Designing a nanobody against a Saccharopolyspora AsnC family protein

The target is an AsnC family protein from Saccharopolyspora, possibly a single domain of it: MGLQALIGVFAAAGTTREALTALLTEQEEIARAWTTAGSADALALIHARDSDHLEQIILRLQRTKAVVHTRTQILLTELVSRG

The starting nanobody, numbered sequentially along its chain, is: QVQLQESGGGLVMTGGSLRLSCAVSGRTDSVRVIAWFRQAPGKEREFVSGMFWIEGTTYSADSVKDRFTISRDKTKNTVYLQMNSLKPEDTAVYYCAATRIRVDNPAHWEQFIKYWGQGTQVTVSS

The two are predicted to dock like this:
């Protein structure tokens, strides 16, 4: 049983899109990520094996100097899936 | 690591008040969510009230939201649960709990809690 989550990443002032892309690319568990027009600088779709794995991924992000803060939304039932 | 120690429990009459305290020590800068849970004998542990550590936004279970208030003292790394208008059904062991990840929906906080206090007994008598 695995977990899916959306991680909002809030970057330090002056963090470039290229730096943010490099940081997120290093994380194997990130399936997709986007910059957003919302409050977070990036939104990353994470696949984790379980809650312990999800915590590991998030703590790894939070230890990065470019990352000031993260917010995690747990994804539950998929309502729509289109190819 | 993060250590949590509850205090302030005791015996109180119906309608009375208590304030529980949770002292947070260790790697306190790593805490993202802190919450109070309670467990009565023979019942499942349940969420009572909690907060986002950085933002300070609070949430309480519907059964207590008009009576219980969570707050914090940043200078002492201490979290409080002010419990007013206590009822016999509030009798339980109350636990302070924390996680290092900022899980947005409080309904999912418990599964990510890694740090639990030892608990403090609250008994509400008639």
């Amino acid at each position: 049983m695995g977990l899916q989550a959306l991680i909002g990443v809030f970057a330090a002032a002056g963090t470039t899109r290229e730096a943010l892309t490099a940081l997120l690319t290093e994380q194997e568990e990130i399936a997709r990520a986007w910059t957003t027009a919302g409050s977070a600088d990036a939104l990353a779709l994470i696949h984790a094996r379980d809650s312990d794995h999800l915590e590991q991924i998030i703590l790894r992000l939070q230890r990065t100097k470019a990352v000031v803060h993260t917010r995690t939304q747990i994804l539950l039932t998929e309502l729509v899936s289109r190819g | 690591q993060v250590q949590l120690q509850e205090s302030g429990g005791g015996l109180v009459m119906t309608g009375g008040s208590l304030r529980l305290s949770c002292a947070v020590s260790g790697r306190t800068d790593s805490v993202r969510v802190i919450a109070w849970f309670r467990q009565a004998p023979g019942k499942e542990r349940e969420f009572v009230s909690g907060m986002f550590w950085i933002e300070g936004t609070t949430y309480s279970a519907d059964s207590v939201k008009d009576r219980f208030t969570i707050s914090r003292d940043k200078t002492k790394n201490t979290v409080y649960l002010q419990m007013n208008s206590l009822k016999p059904e509030d009798t339980a062991v109350y636990y302070c709990a924390a996680t290092r990840i900022r899980v947005d929906n409080p309904a999912h906080w418990e599964q990510f809690i890694k740090y639990w206090g030892q608990g403090t007994q609250v008994t509400v008598s008639s």

All structures and binding effects described here are computed predictions, not measurements.

Design 1. Changing the binder's arginine 32 to methionine and arginine 100 to asparagine is computed to be unfavorable. In the parent sequence, Arg32 in CDR1 only grazes target Gln62, while Arg100 in CDR3 rests against target Leu59 and makes a backbone hydrogen bond to Gln62. Asparagine may be too short to reach Leu59, but the variant cannot be placed reliably on the target. The parent stays.

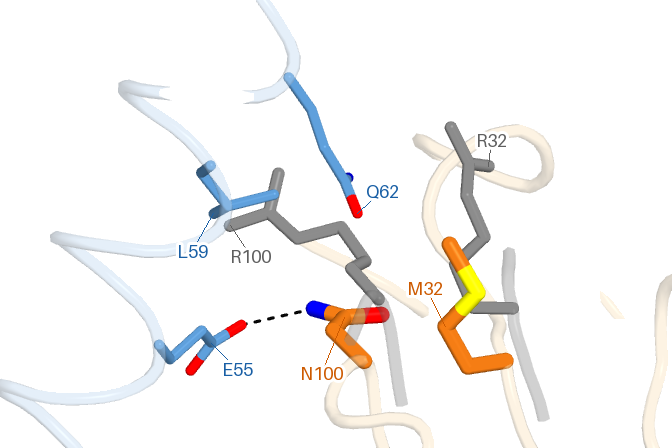
Arginine 100 to asparagine and arginine 32 to methionine near target Glu55, Leu59 and Gln62, with old side chains gray, new ones orange and target residues blue. Dashes in these pictures mark polar contacts in a single prediction; only those that persist from model to model count as bonds in the text.

Design 2. With phenylalanine 112 changed to leucine, the nanobody is expected to be a weaker binder. This CDR3 ring lies against target Leu3, Ser51, Leu54 and Ile74, a mostly nonpolar patch. Leucine is hydrophobic too, but probably covers less of it, and no dependable complex emerges. Phe112 is retained.

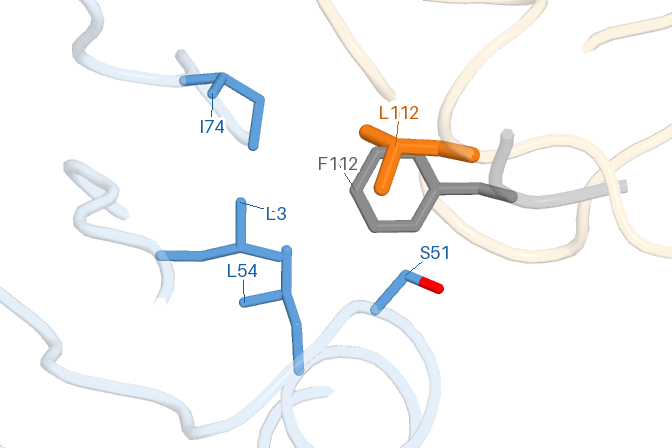
Phenylalanine 112 to leucine, with target Leu3, Ser51, Leu54 and Ile74.

Design 3. Arginine 32 to lysine, together with aspartate 104 to threonine, makes binding less likely by the model. Asp104 in CDR3 forms a salt bridge with target Arg71, hydrogen bonds to and packs against Gln73, and pairs backbones with Thr72. Neutral threonine cannot supply that salt bridge, a possible cost, though the new placement is uncertain. Neither change is kept.

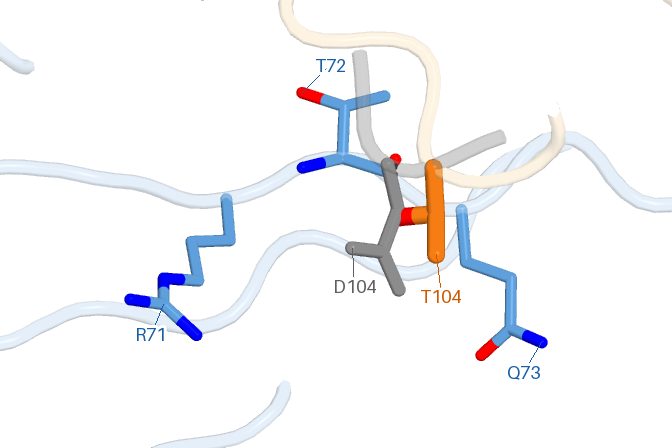
Aspartate 104 to threonine, with target Arg71, Thr72 and Gln73.

Design 4. Arginine 32 to glutamate and arginine 100 to lysine are together computed to be strongly unfavorable. Lysine preserves the charge beside target Leu59 but lacks arginine's flat guanidinium group, while glutamate reverses the charge near target Gln62. Either could matter, and the binding geometry is unresolved. The parent stands.

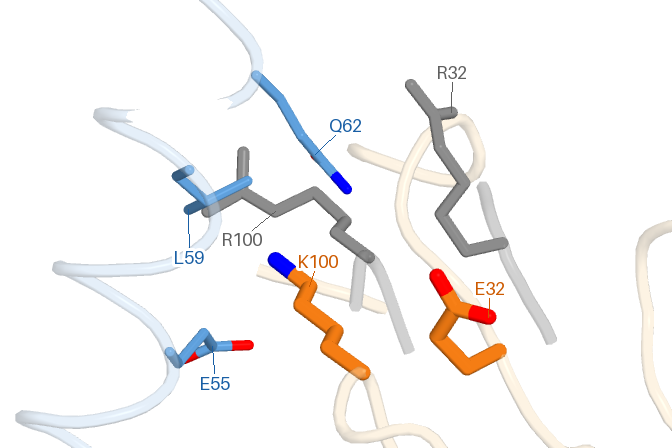
Arginine 100 to lysine and arginine 32 to glutamate, with target Glu55, Leu59 and Gln62.

Design 5. Changing phenylalanine 112 to asparagine is expected to give a weaker binder. The model finds no convincing orientation, plausibly because a small polar amide is a poor partner for target Leu3, Leu54 and Ile74. The ring stays.

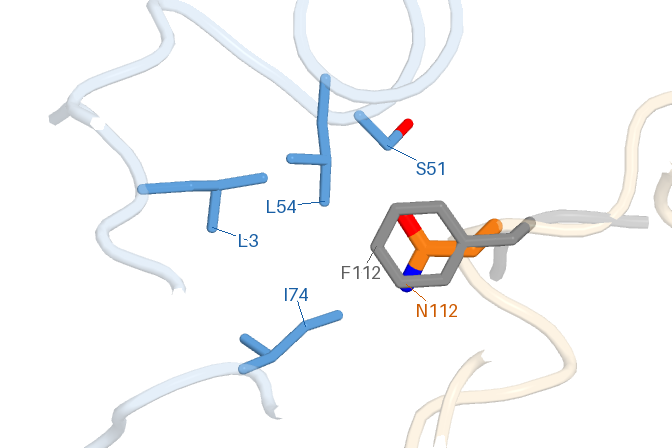
Phenylalanine 112 to asparagine, with target Leu3, Ser51, Leu54 and Ile74.

Design 6. With isoleucine 101 changed to lysine and arginine 102 to asparagine, the nanobody is far less likely to bind, by the model. In the parent's CDR3, Ile101 lies against target Glu55 and Ile58 on a helix. Arg102 rests on target His69 and Arg71, despite the like charge, and hydrogen bonds backbone to backbone with Thr72. The changes may disturb both sets of contacts, but no reliable structure confirms this. Both are dropped.

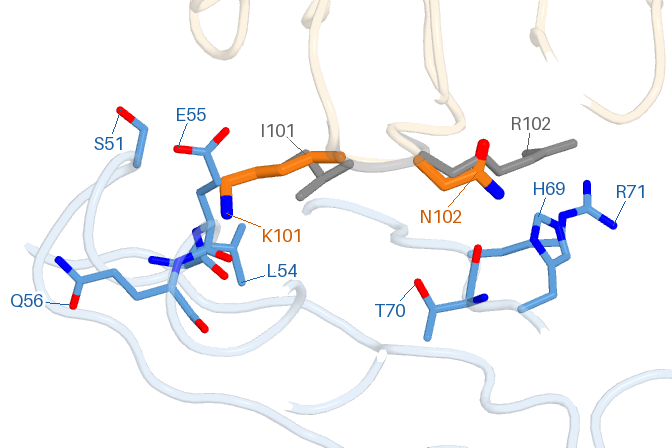
Isoleucine 101 to lysine and arginine 102 to asparagine, overlaid on the parent's pose, with target Leu54, Glu55, His69 and Arg71.

Design 7. Isoleucine 101 to serine plus arginine 102 to threonine is computed to be unfavorable. The complex is poorly defined, but both replacements are small and polar, and probably offer too little surface to target Ile58, His69 and Arg71. The parent is unchanged.

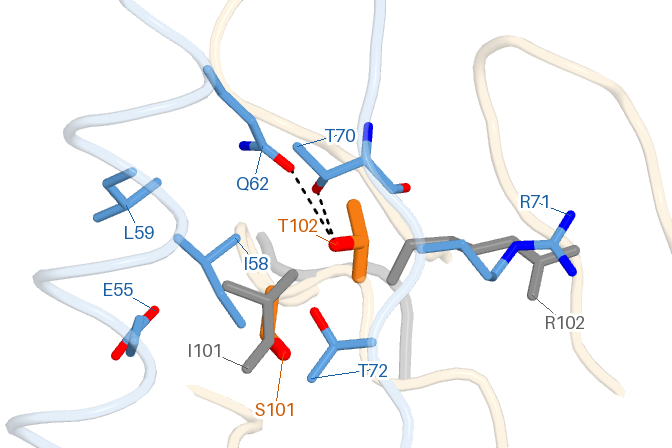
Isoleucine 101 to serine and arginine 102 to threonine, with target Glu55, Ile58, Arg71 and Thr72.

Design 8. Isoleucine 54 to tyrosine, in CDR2, is computed to be about neutral. Ile54 only brushes target His69, and tyrosine finds no lasting contact. Binder Glu55 loses its hydrogen bond to His69, while binder Arg100 and Lys114 stop packing against target Leu59 and Glu55, respectively. These contacts do not explain the even outcome. Ile54 stays.

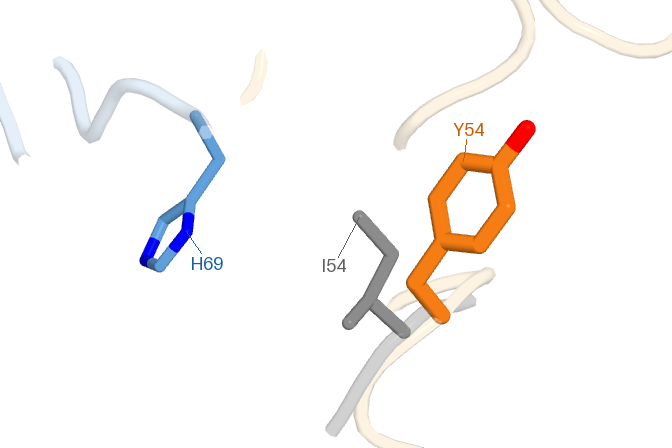
Isoleucine 54 to tyrosine, with target His69.

Design 9. Changing arginine 32 to asparagine and arginine 100 to isoleucine yields what is expected to be a weaker binder. Isoleucine might suit target Leu59, but it lacks arginine's reach and charge. With two changes and an uncertain placement, the cause remains open. Neither is adopted.

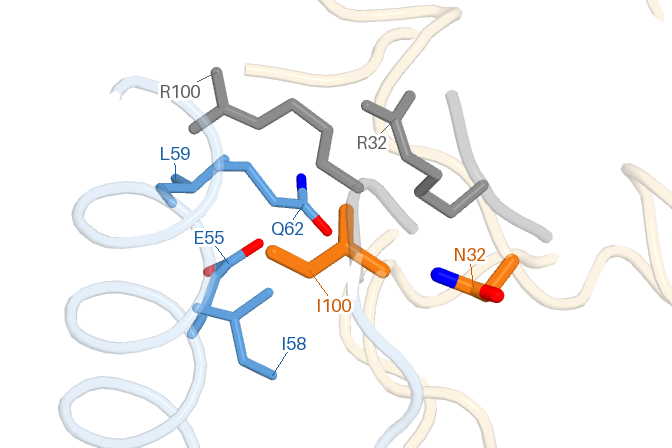
Arginine 100 to isoleucine and arginine 32 to asparagine, with target Glu55, Ile58, Leu59 and Gln62.

Design 10. Arginine 32 to aspartate, with glutamine 111 to phenylalanine in CDR3, makes binding much less likely by the model. The original residues only skim target Gln62 and Ser51, so their contacts hardly explain the loss of a credible complex. As in design 4, an acid at position 32 accompanies a large predicted drop, but never alone. The parent remains.

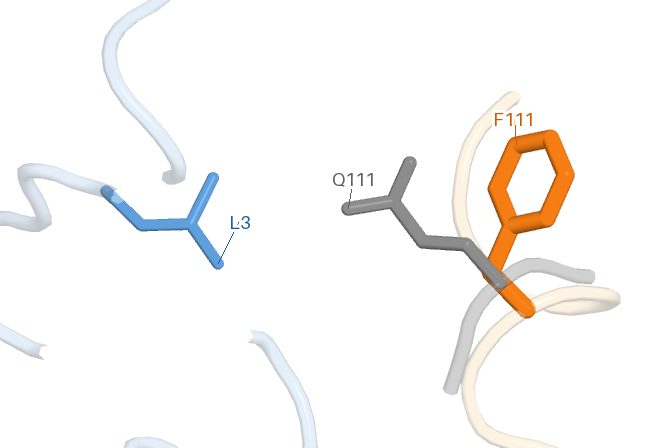
Glutamine 111 to phenylalanine, with target Leu3.

Design 11. Phenylalanine 112 to aspartate is computed to be highly unfavorable and is rejected. No trustworthy complex forms, probably because burying a charge against target Leu3, Leu54 and Ile74 costs hydration with little in return. Together with leucine and asparagine, this suggests that the patch prefers a large nonpolar side chain.

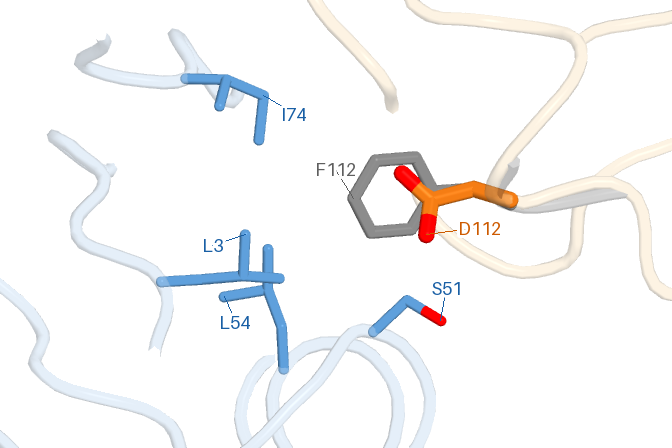
Phenylalanine 112 to aspartate, overlaid on the parent's pose, with target Leu3, Ser51, Leu54 and Ile74.

Design 12. With arginine 32 changed to leucine and aspartate 104 to alanine, the nanobody is expected to be a much weaker binder. Alanine has neither a charge for target Arg71 nor a polar side chain for Gln73. That may contribute, but the placement is unreliable and Leu32 could share the blame. Both are discarded.

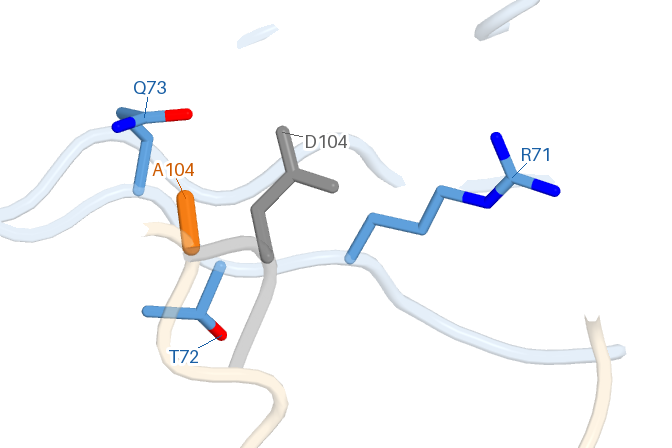
Aspartate 104 to alanine, with target Arg71, Thr72 and Gln73.

Design 13. Lysine 114 to arginine, in CDR3, is computed to be favorable. Both residues form salt bridges with target Asp52 and Glu55 and pack against the latter, but arginine's broader charged group may span the two acids better. Elsewhere, binder His108 adds target Ile74 to its contact with Leu76, and binder Glu55 loses its hydrogen bond to target His69. This design becomes the parent sequence.

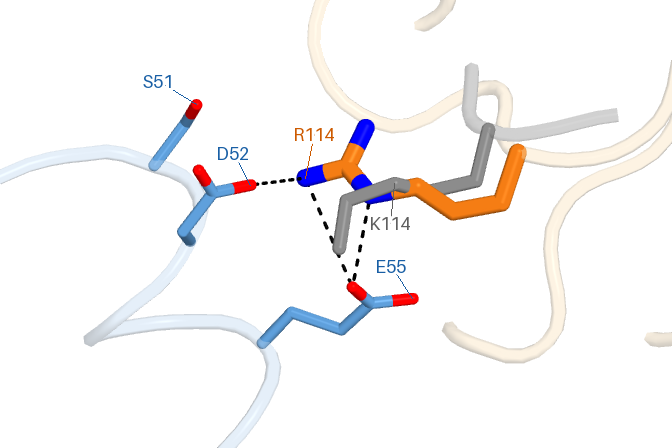
Lysine 114 to arginine, with target Ser51, Asp52 and Glu55.

Design 14. Arginine 32 to lysine and glutamine 111 to proline together make binding more likely, by the model. Lys32 still only grazes target Gln62, and Pro111 brushes target Ser51 while giving up glutamine's faint contact with Leu3. These contacts do not explain the gain, though proline may stiffen CDR3 in a useful shape. Both changes enter the parent sequence.

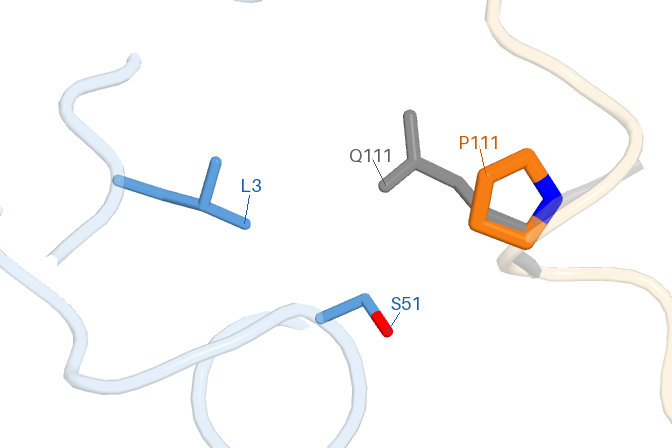
Glutamine 111 to proline, with target Leu3 and Ser51.

Design 15. Changing arginine 102 to tyrosine and histidine 108 to phenylalanine is expected to give a stronger binder. Tyr102 removes a positive charge beside target Arg71, lies against both His69 and Arg71, and keeps the backbone bond to Thr72. Phe108, also in CDR3, meets target Ile74 and Leu76 as histidine did, but with a less polar ring. Binder Asp104 regains a hydrogen bond to target Gln73. Less repulsion and better hydrophobic packing could each help, and both changes are carried forward.

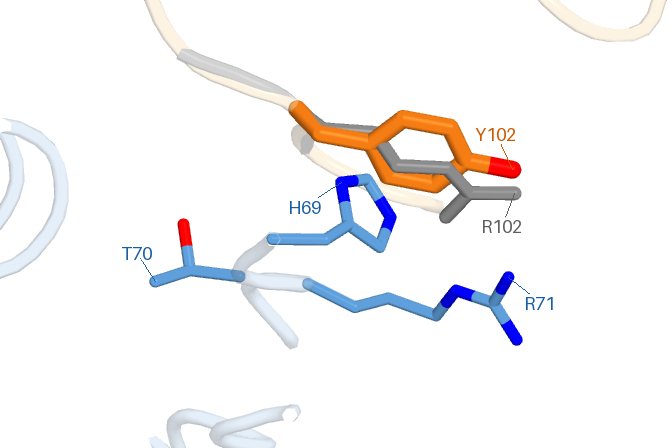
Arginine 102 to tyrosine, with target His69, Thr70 and Arg71.

Design 16. Lysine 32 to glutamine with valine 103 to alanine is computed to be very unfavorable. Val103 in CDR3 sits against target Thr72, between two binder residues that bond to that strand's backbone. Trimming it may loosen the pairing, although position 32 also loses its charge and the complex is unresolved. The parent sequence holds.

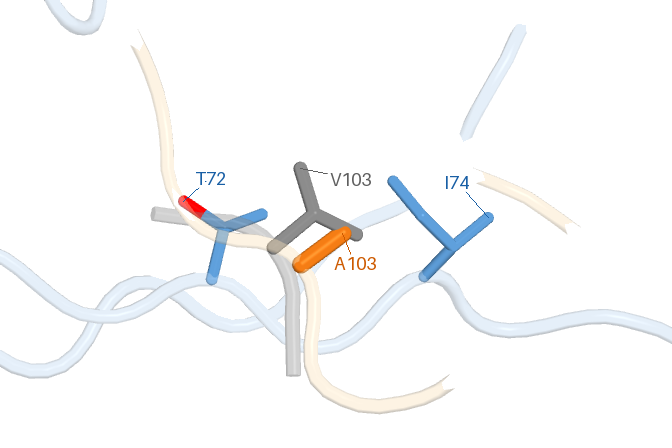
Valine 103 to alanine, with target Thr72 and Ile74.

Design 17. With arginine 100 changed to histidine and proline 111 to serine, the nanobody is far less likely to bind, by the model. In the current parent, Arg100 forms a salt bridge with target Glu55 besides its contacts with Leu59 and Gln62, although it lies near the like-charged Arg63. The shorter, mostly neutral histidine merely skims Leu59 and Gln62, and binder Val103 comes off target Thr72. Ser111 brushes target Ser51 as proline did, but may add flexibility. Neither change is kept.

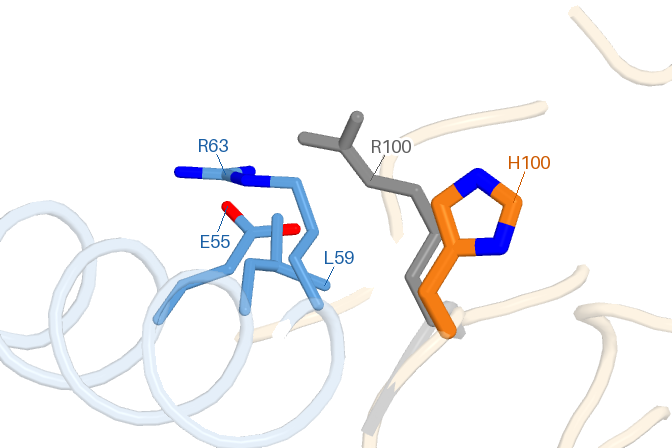
Arginine 100 to histidine, with target Glu55, Leu59 and Arg63.

Design 18. Isoleucine 101 to asparagine plus arginine 114 to tyrosine is expected to make a much weaker binder. Asparagine puts a polar group where Ile101 meets target Glu55, Ile58 and Leu59, and tyrosine cannot form salt bridges with target Asp52 and Glu55. Either loss could explain why no dependable complex appears. The parent is retained.

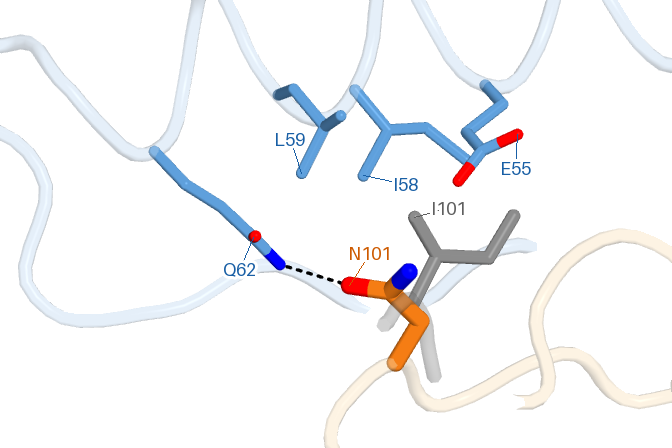
Isoleucine 101 to asparagine, with target Glu55, Ile58, Leu59 and Gln62.

Design 15 is the best overall, carrying Lys32, Tyr102, Phe108, Pro111 and Arg114. It is expected to be a much stronger binder than the starting nanobody, and its interface is modelled with confidence. Its sequence is: QVQLQESGGGLVMTGGSLRLSCAVSGRTDSVKVIAWFRQAPGKEREFVSGMFWIEGTTYSADSVKDRFTISRDKTKNTVYLQMNSLKPEDTAVYYCAATRIYVDNPAFWEPFIRYWGQGTQVTVSS

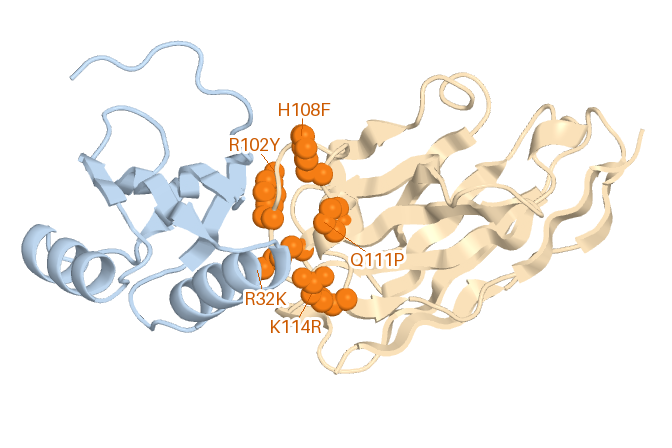
The final complex, with the target pale blue, the binder pale orange and side chains that differ from the start as orange spheres.

The predictions favor an interface carried by CDR3. Against the target's helical surface, they favor arginine at binder position 114 for Asp52 and Glu55, arginine at 100 for Glu55 and Leu59, and a hydrophobic residue at 101 for Ile58 and Leu59. Along the target's strand, they favor tyrosine at 102 against His69 and Arg71, valine at 103 against Thr72, and aspartate at 104 beside Gln73, with the backbones of 102 and 104 bonded to Thr72. Asp104's initial salt bridge to target Arg71 is absent from the final model. Phenylalanines at 108 and 112 cover the nonpolar surface around target Leu54, Ile74 and Leu76, while Lys32 and Pro111 are favored as a pair despite little contact.

The clearest thing to avoid is a smaller or polar residue at binder position 112, above all an acid. The predictions also disfavor replacing Arg100 or Asp104, putting polar residues at 101, shrinking 102 or 103, and placing an acid at 32, though this evidence comes only from paired changes.